Client: What surface does this minibinder cover on its target, the HxlR family transcriptional regulator from Sulfobacillus?

The target sequence is: MIQDYQHIQCPIQRAATLVADVPTIVILRELRRGPRRFNDFVNVGLNPRTLTDRLQRLAQERIVERARYAEVPPRVEYRLTPKGQALFPILDALKAFADVWLPYVPDNTPTPEESPHETFKRSR

The starting binder, 93 residues long, is: MKKKKFLKFIDKWFDLMEKFVGKDKKKEYKKFRKQILKDVDDVFDPEDDTILYGFVDMINDNLNELLDDKNKKKLKKIKKEIYKEFFELLENN

The two are predicted to dock like this:
């Protein structure tokens, strides 16, 4: 529970309780690129149940702010607060570690150049 | 807002849009409709209407990929009525 972190003496563990899970890291990565809509997170692979839970938690902690637009169509945007932006060095450290110690191994999908059905999520 | 009312609103939205679905997209439309109703049922929170905005935004985006644009003016009018109904649901909880 997010509120329970307040009694954790170790600051690393306290922060990790809040933000150290893959869905949260993906949300932060996307938001670093600018404001995002709910569907933008779904499109990069987050299921709506997990996404809803994490976004609510991050909003409660004022890491993420939510803007509802009563327009046509109705929409919601998420963006990082200054508190949320303070988490960027964590993303940088994860990348630096992975670049050196966790080499990418292609999975069972075709290479992007060879796939005739194009990369669905990268079409511009 | 009550979950049942929001689910009925979503169901009505899909009913109204069905006649605008591209002929080659009807199977995908039915699948998306089923998945959305399940997801909403699973995550509905009567105390947080921002989640409802998220679903409406997501449904609109995904429907745009499935709909045929040949009746643009009629479609735009129906969408405005749908979004008006959404805002009325938010006010009446």
């Amino acid at each position: 529970m997010i509120q329970d972190y307040q009694h954790i003496q170790c600051p690393i563990q306290r922060a990790a309780t809040l933000v150290a899970d893959v869905p949260t890291i993906v949300i932060l990565r996307e938001l670093r690129r600018g404001p995002r809509r709910f569907n933008d997170f779904v499109n990069v692979g987050l299921n709506p149940r997990t996404l809803t839970d994490r976004l609510q938690r991050l909003a409660q902690e004022r890491i993420v702010e939510r803007a509802r637009y009563a327009e046509v169509p109705p929409r919601v945007e998420y963006r990082l607060t200054p508190k949320g932006q303070a988490l960027f060095p964590i993303l940088d450290a994860l990348k630096a570690f992975a670049d050196v110690w966790l080499p990418y191994v292609p999975d069972n999908t075709p290479t992007p150049e060879e796939s005739p059905h194009e990369t669905f999520k990268r079409s511009r | 807002m009550k979950k049942k009312k929001f689910l009925k609103f979503i169901d009505k939205w899909f009913d109204l849009m069905e006649k605008f679905v591209g002929k080659d997209k009807k199977k995908e439309y039915k699948k998306f409709r089923k998945q959305i109703l399940k997801d909403v049922d699973d995550v509905f929170d009567p105390e947080d209407d921002t989640i409802l905005y998220g679903f409406v935004d997501m449904i609109n985006d995904n429907l745009n990929e499935l709909l045929d644009d040949k009746n643009k003016k009629k479609l735009k009018k129906i969408k405005k009525e749908i979004y008006k109904e959404f805002f009325e649901l938010l006010e009446n909880n």

Consultant: It covers a helical patch including target N39, P48, T52 and Q56, two strands bearing R66, R68 and V76, and the loop between them, A70 to P74. With target R37 alongside, the site mixes positive charge with nonpolar surface. Every structure and outcome here is a computed prediction, with no laboratory measurement behind it.

Client: What does the binder swap T50->V do?

Consultant: T50, on binder helix 3, rests against target R66 and R68. The design ranks higher and becomes the parent sequence. Valine keeps the R66 contact, and binder D57 gains a hydrogen bond to the target's V76 backbone. A methyl may suit the arginine's hydrocarbon stem better than a hydroxyl does.

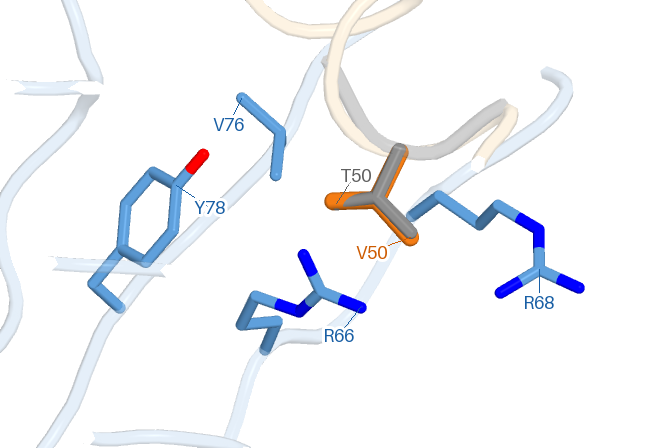
T50->V, with the old side chain gray, the new one orange, and target R66, R68, V76 and Y78 blue. Here and below, any dashes link polar atoms that lie close in one sampled model; the text counts only contacts that most of the models share.

Client: And D48->A?

Consultant: D48, in a binder loop, hydrogen-bonds to target Q56 and forms a salt bridge with R66. This design ranks far lower, and the binder cannot be placed reliably. Alanine can make neither interaction, which probably unmoors the loop.

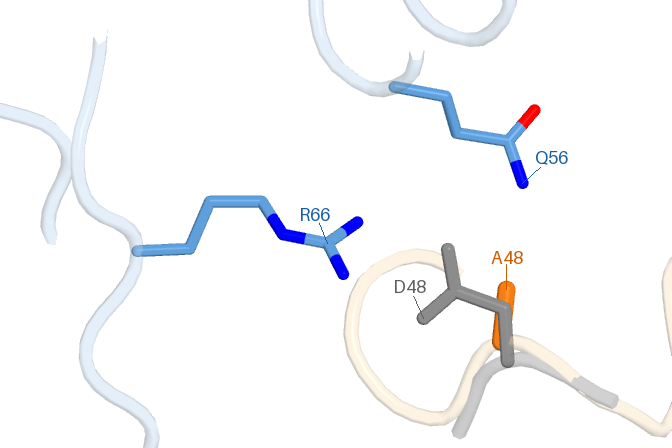
D48->A, overlaid on the parent's pose, beside target Q56 and R66.

Client: How about D57->M?

Consultant: From helix 3, binder D57 pairs with target R37, touches R75 and bonds to the V76 backbone. Methionine ranks far lower, with no dependable binding arrangement. A long, uncharged side chain may fit this polar spot poorly.

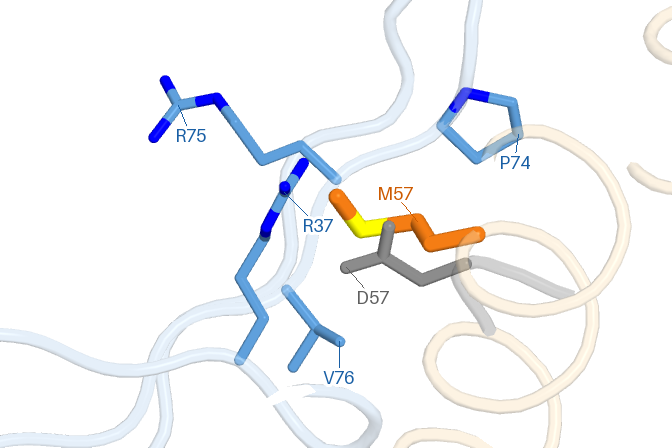
D57->M among target R37, P74, R75 and V76.

Client: What comes of D45->R + V50->I?

Consultant: Binder loop residue D45 hydrogen-bonds to target Q56, while V50 touches target R66. The ranking is about level, so the parent sequence stays. The new arginine meets target T52 and Q56 and pairs with D53; isoleucine reaches target R66, R68 and V76. Contacts lost at binder V43 and D49 may offset those gains.

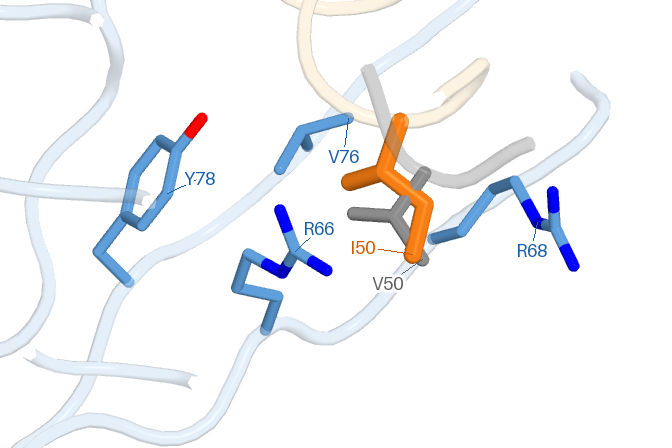
V50->I with target R66, R68, V76 and Y78.

Client: What about D48->E?

Consultant: Binder D48 holds both Q56 and R66 of the target. With glutamate, the design ranks far lower. The salt bridge survives but the Q56 hydrogen bond goes, suggesting that aspartate's shorter reach matters and charge alone is insufficient.

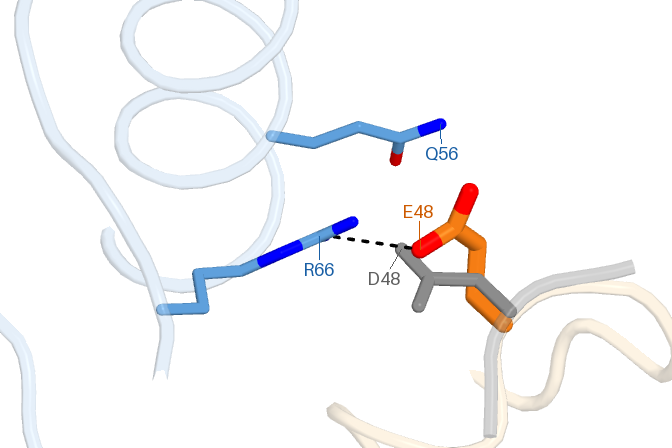
D48->E next to target Q56 and R66.

Client: How does Y53->F + N60->D fare?

Consultant: Both sit on binder helix 3, where Y53 lies against target R68 and P74, and N60 grazes target P73. The pair ranks lower. Phenylalanine keeps the ring's partners and aspartate settles against P73, while binder M58 loses target V42. These contacts offer no clear cause, and neither swap can be singled out.

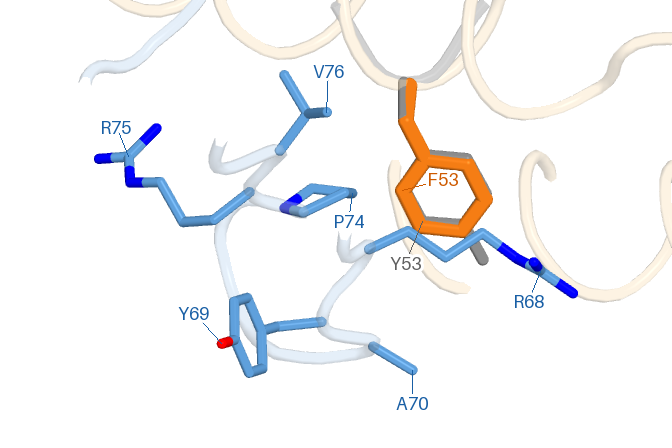
Y53->F near target R68, P74 and V76.

Client: And F87->W?

Consultant: F87, on binder helix 4, covers target A70 and P74. Tryptophan ranks lower. It touches the same residues, but binder D45 and D57 lose their hydrogen bonds to the target, so the larger ring may nudge the rest of the interface.

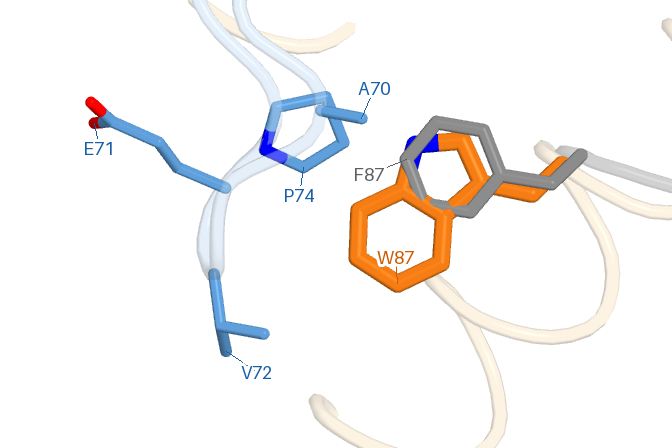
F87->W at target A70, E71, V72 and P74.

Client: What happens with F87->L?

Consultant: This replaces the same ring over target A70 and P74. The design ranks far lower, and its position on the target is uncertain. Leucine probably lacks the broad, flat face that an aromatic ring offers a proline.

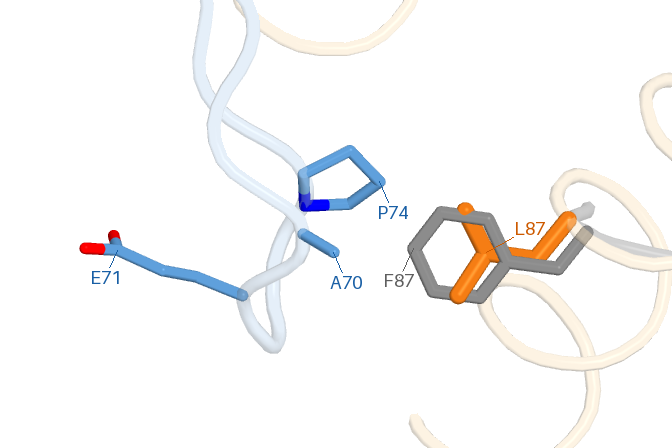
F87->L with target A70, E71 and P74.

Client: What about M58->K + Y83->I?

Consultant: Binder M58, on helix 3, contacts target F38, N39 and V42; binder Y83, on helix 4, lies along target V72, P73 and P74. Together the swaps rank far lower, and no trustworthy complex emerges. A charge in a largely nonpolar contact, the missing ring, or both could be responsible.

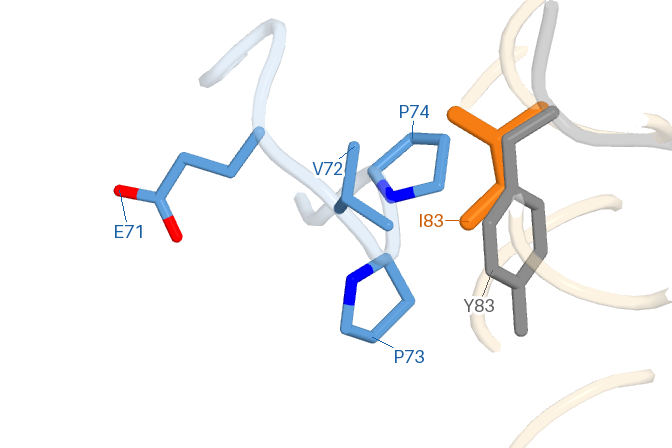
Y83->I, overlaid on the parent's pose, by target E71, V72, P73 and P74.

Client: Where does D42->A + K80->D land?

Consultant: D42, on binder helix 2, touches target R49, and K80, on helix 4, only brushes target V72. The ranking hardly moves, and neither swap is kept. Both contacts persist, so these positions seem to depend little on their original charges.

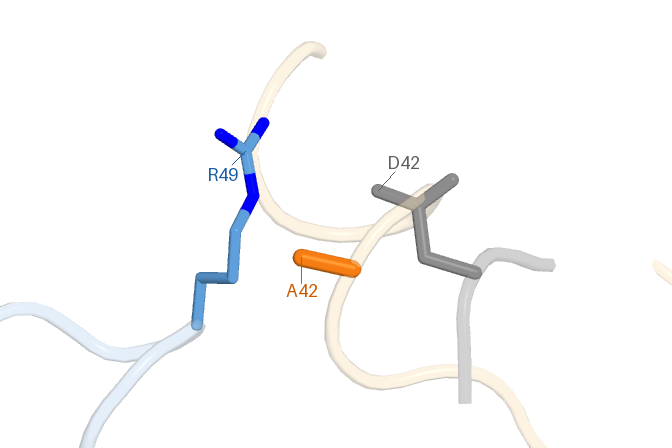
D42->A beside target R49.

Client: And N60->K?

Consultant: Binder N60 makes only glancing contact with target P73. This design ranks lower. Lysine leans on P73 but comes close to target R37, and binder D57 loses its backbone hydrogen bond. Charge repulsion may contribute, though the design containing aspartate here also ranks lower, so charge may not be the whole story.

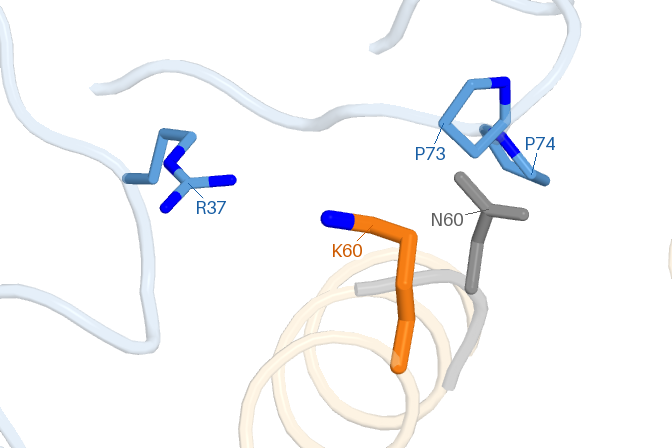
N60->K near target R37, P73 and P74.

Client: What does D48->Y give?

Consultant: It replaces the binder aspartate linking target Q56 and R66. The result ranks far lower, with no convincing placement. Since a small residue, a longer acid and a ring all fall short, the site appears to need both aspartate's shape and its charge.

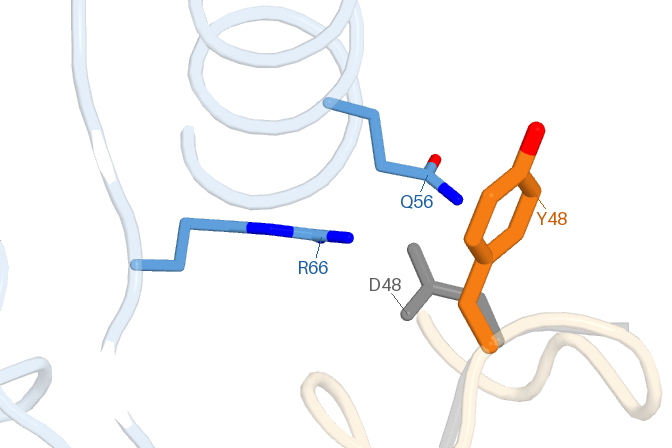
D48->Y, overlaid on the parent's pose, with target Q56 and R66.

Client: How about D57->E + Y83->F?

Consultant: Binder D57 engages target R37, R75 and the V76 backbone, while Y83 covers target V72 to P74. This ranks about even with the parent sequence, which is retained. Both replacements preserve those contacts, suggesting that position 57 accepts a longer acid and that the hydroxyl at 83 adds little.

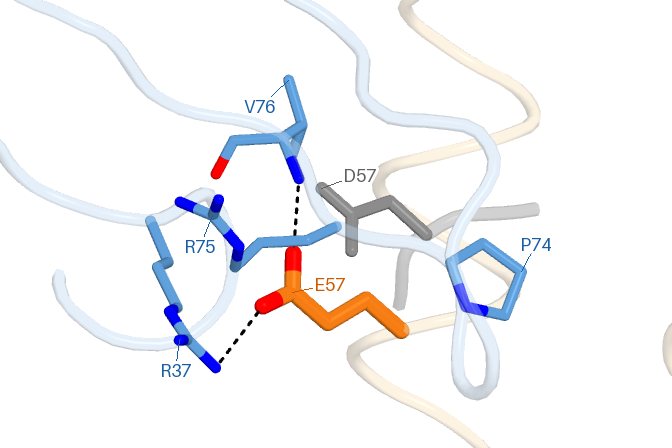
D57->E among target R37, P74, R75 and V76.

Client: And Y53->M?

Consultant: The binder's Y53 ring sits against target R68 and P74. Methionine ranks higher and joins V50 in the parent sequence. It contacts target R68 and V76, and binder V50 now reaches V76 too. A flexible nonpolar chain may follow the strand surface better than a rigid ring.

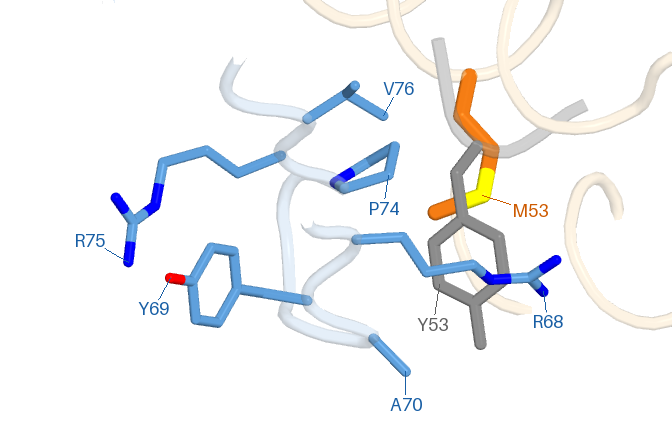
Y53->M near target R68, P74 and V76.

Client: What comes of Y83->F + F87->Y?

Consultant: Both binder rings face the target loop, Y83 at V72 to P74, and F87 at A70 and P74. The design ranks higher, so both swaps enter the parent sequence. Those contacts remain, and Y87 also touches target E71 and hydrogen-bonds to its backbone. That bond is a plausible reason, although neither swap appears alone.

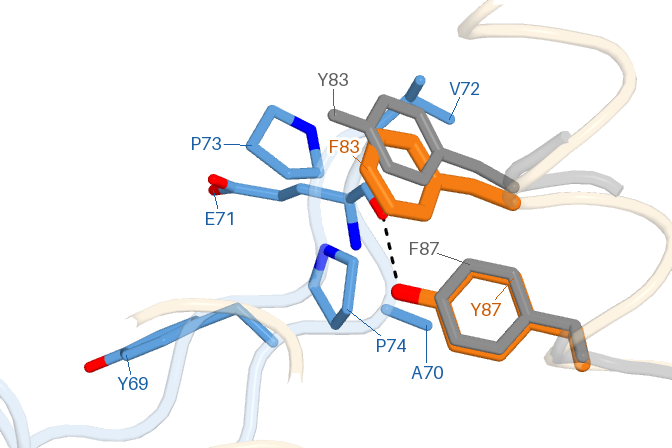
Y83->F + F87->Y along target Y69 to P74.

Client: How does D42->F + D57->Y fare?

Consultant: In the current parent sequence, D42 touches target R49, and D57 pairs with target R37 and touches P74. This design ranks far lower. Phenylalanine stays on R49, while tyrosine trades the salt bridge for contact with target P74 and V76 and a hydrogen bond to the P74 backbone. The binder shifts, and its V56, N60 and F83 lose contacts with the target loop. Bulk at 57 may displace it, but a role for F42 cannot be excluded.

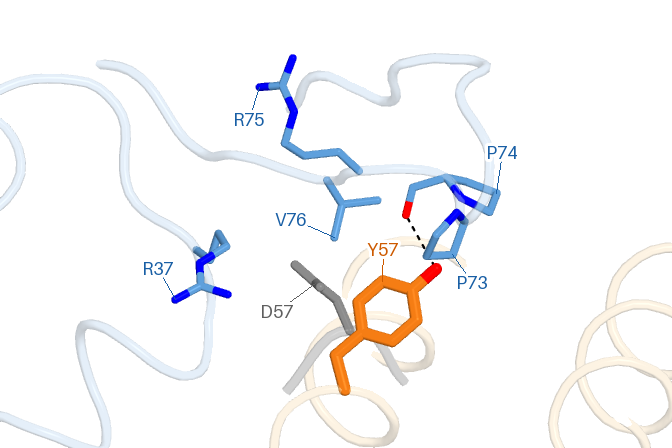
D57->Y with target R37 and P73 to V76.

Client: And D57->A?

Consultant: That removes the binder acid contacting target R37 and P74. The ranking is essentially unchanged, and the parent sequence stands. Alanine only skims P74, so the salt bridge looks dispensable here, perhaps because binder D61 also pairs with R37. The trouble with methionine and tyrosine is then more likely uncharged bulk than lost charge alone.

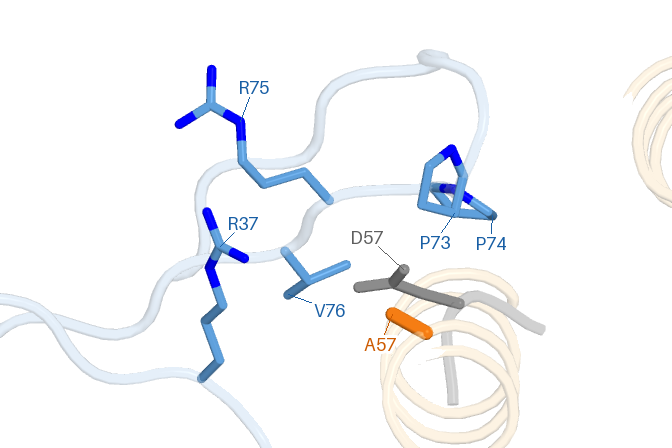
D57->A with target R37 and P73 to V76.

Client: Which design is best overall?

Consultant: The one carrying T50->V + Y53->M + Y83->F + F87->Y. It ranks far higher than the start, and its interface is predicted with confidence.

Its sequence is: MKKKKFLKFIDKWFDLMEKFVGKDKKKEYKKFRKQILKDVDDVFDPEDDVILMGFVDMINDNLNELLDDKNKKKLKKIKKEIFKEFYELLENN

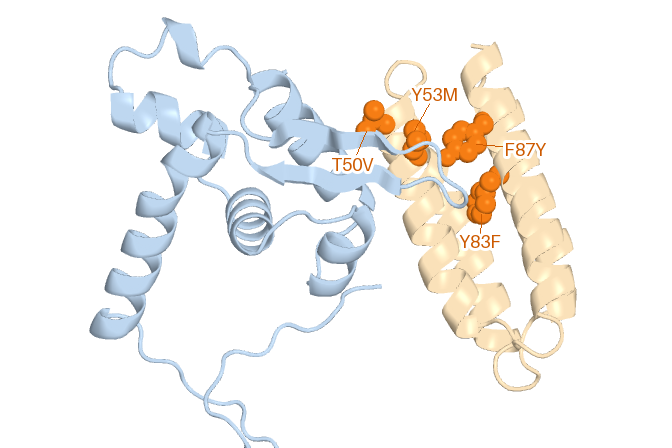
The whole final complex, with the target pale blue, the binder pale orange and the side chains changed from the start as orange spheres.

Client: So what does this target want from a binder?

Consultant: The predictions favor aspartate at binder position 48, joining target Q56 and R66, and nonpolar side chains along the target's strands, with valine at binder position 50 and methionine at 53. Over the target's proline-containing loop they favor single aromatic rings: binder F83, and Y87 with its bond to the target's E71 backbone. Binder M58 against target F38 and N39, and D61 against target R37, also belong to the modelled interface, though their individual worth is untested.

Binder positions 42, 45 and 80 appear tolerant, and 57 accepts either acid or alanine. The predictions argue against replacing D48, placing a large uncharged residue at 57, putting lysine at 60 near target R37, or using leucine or tryptophan at 87.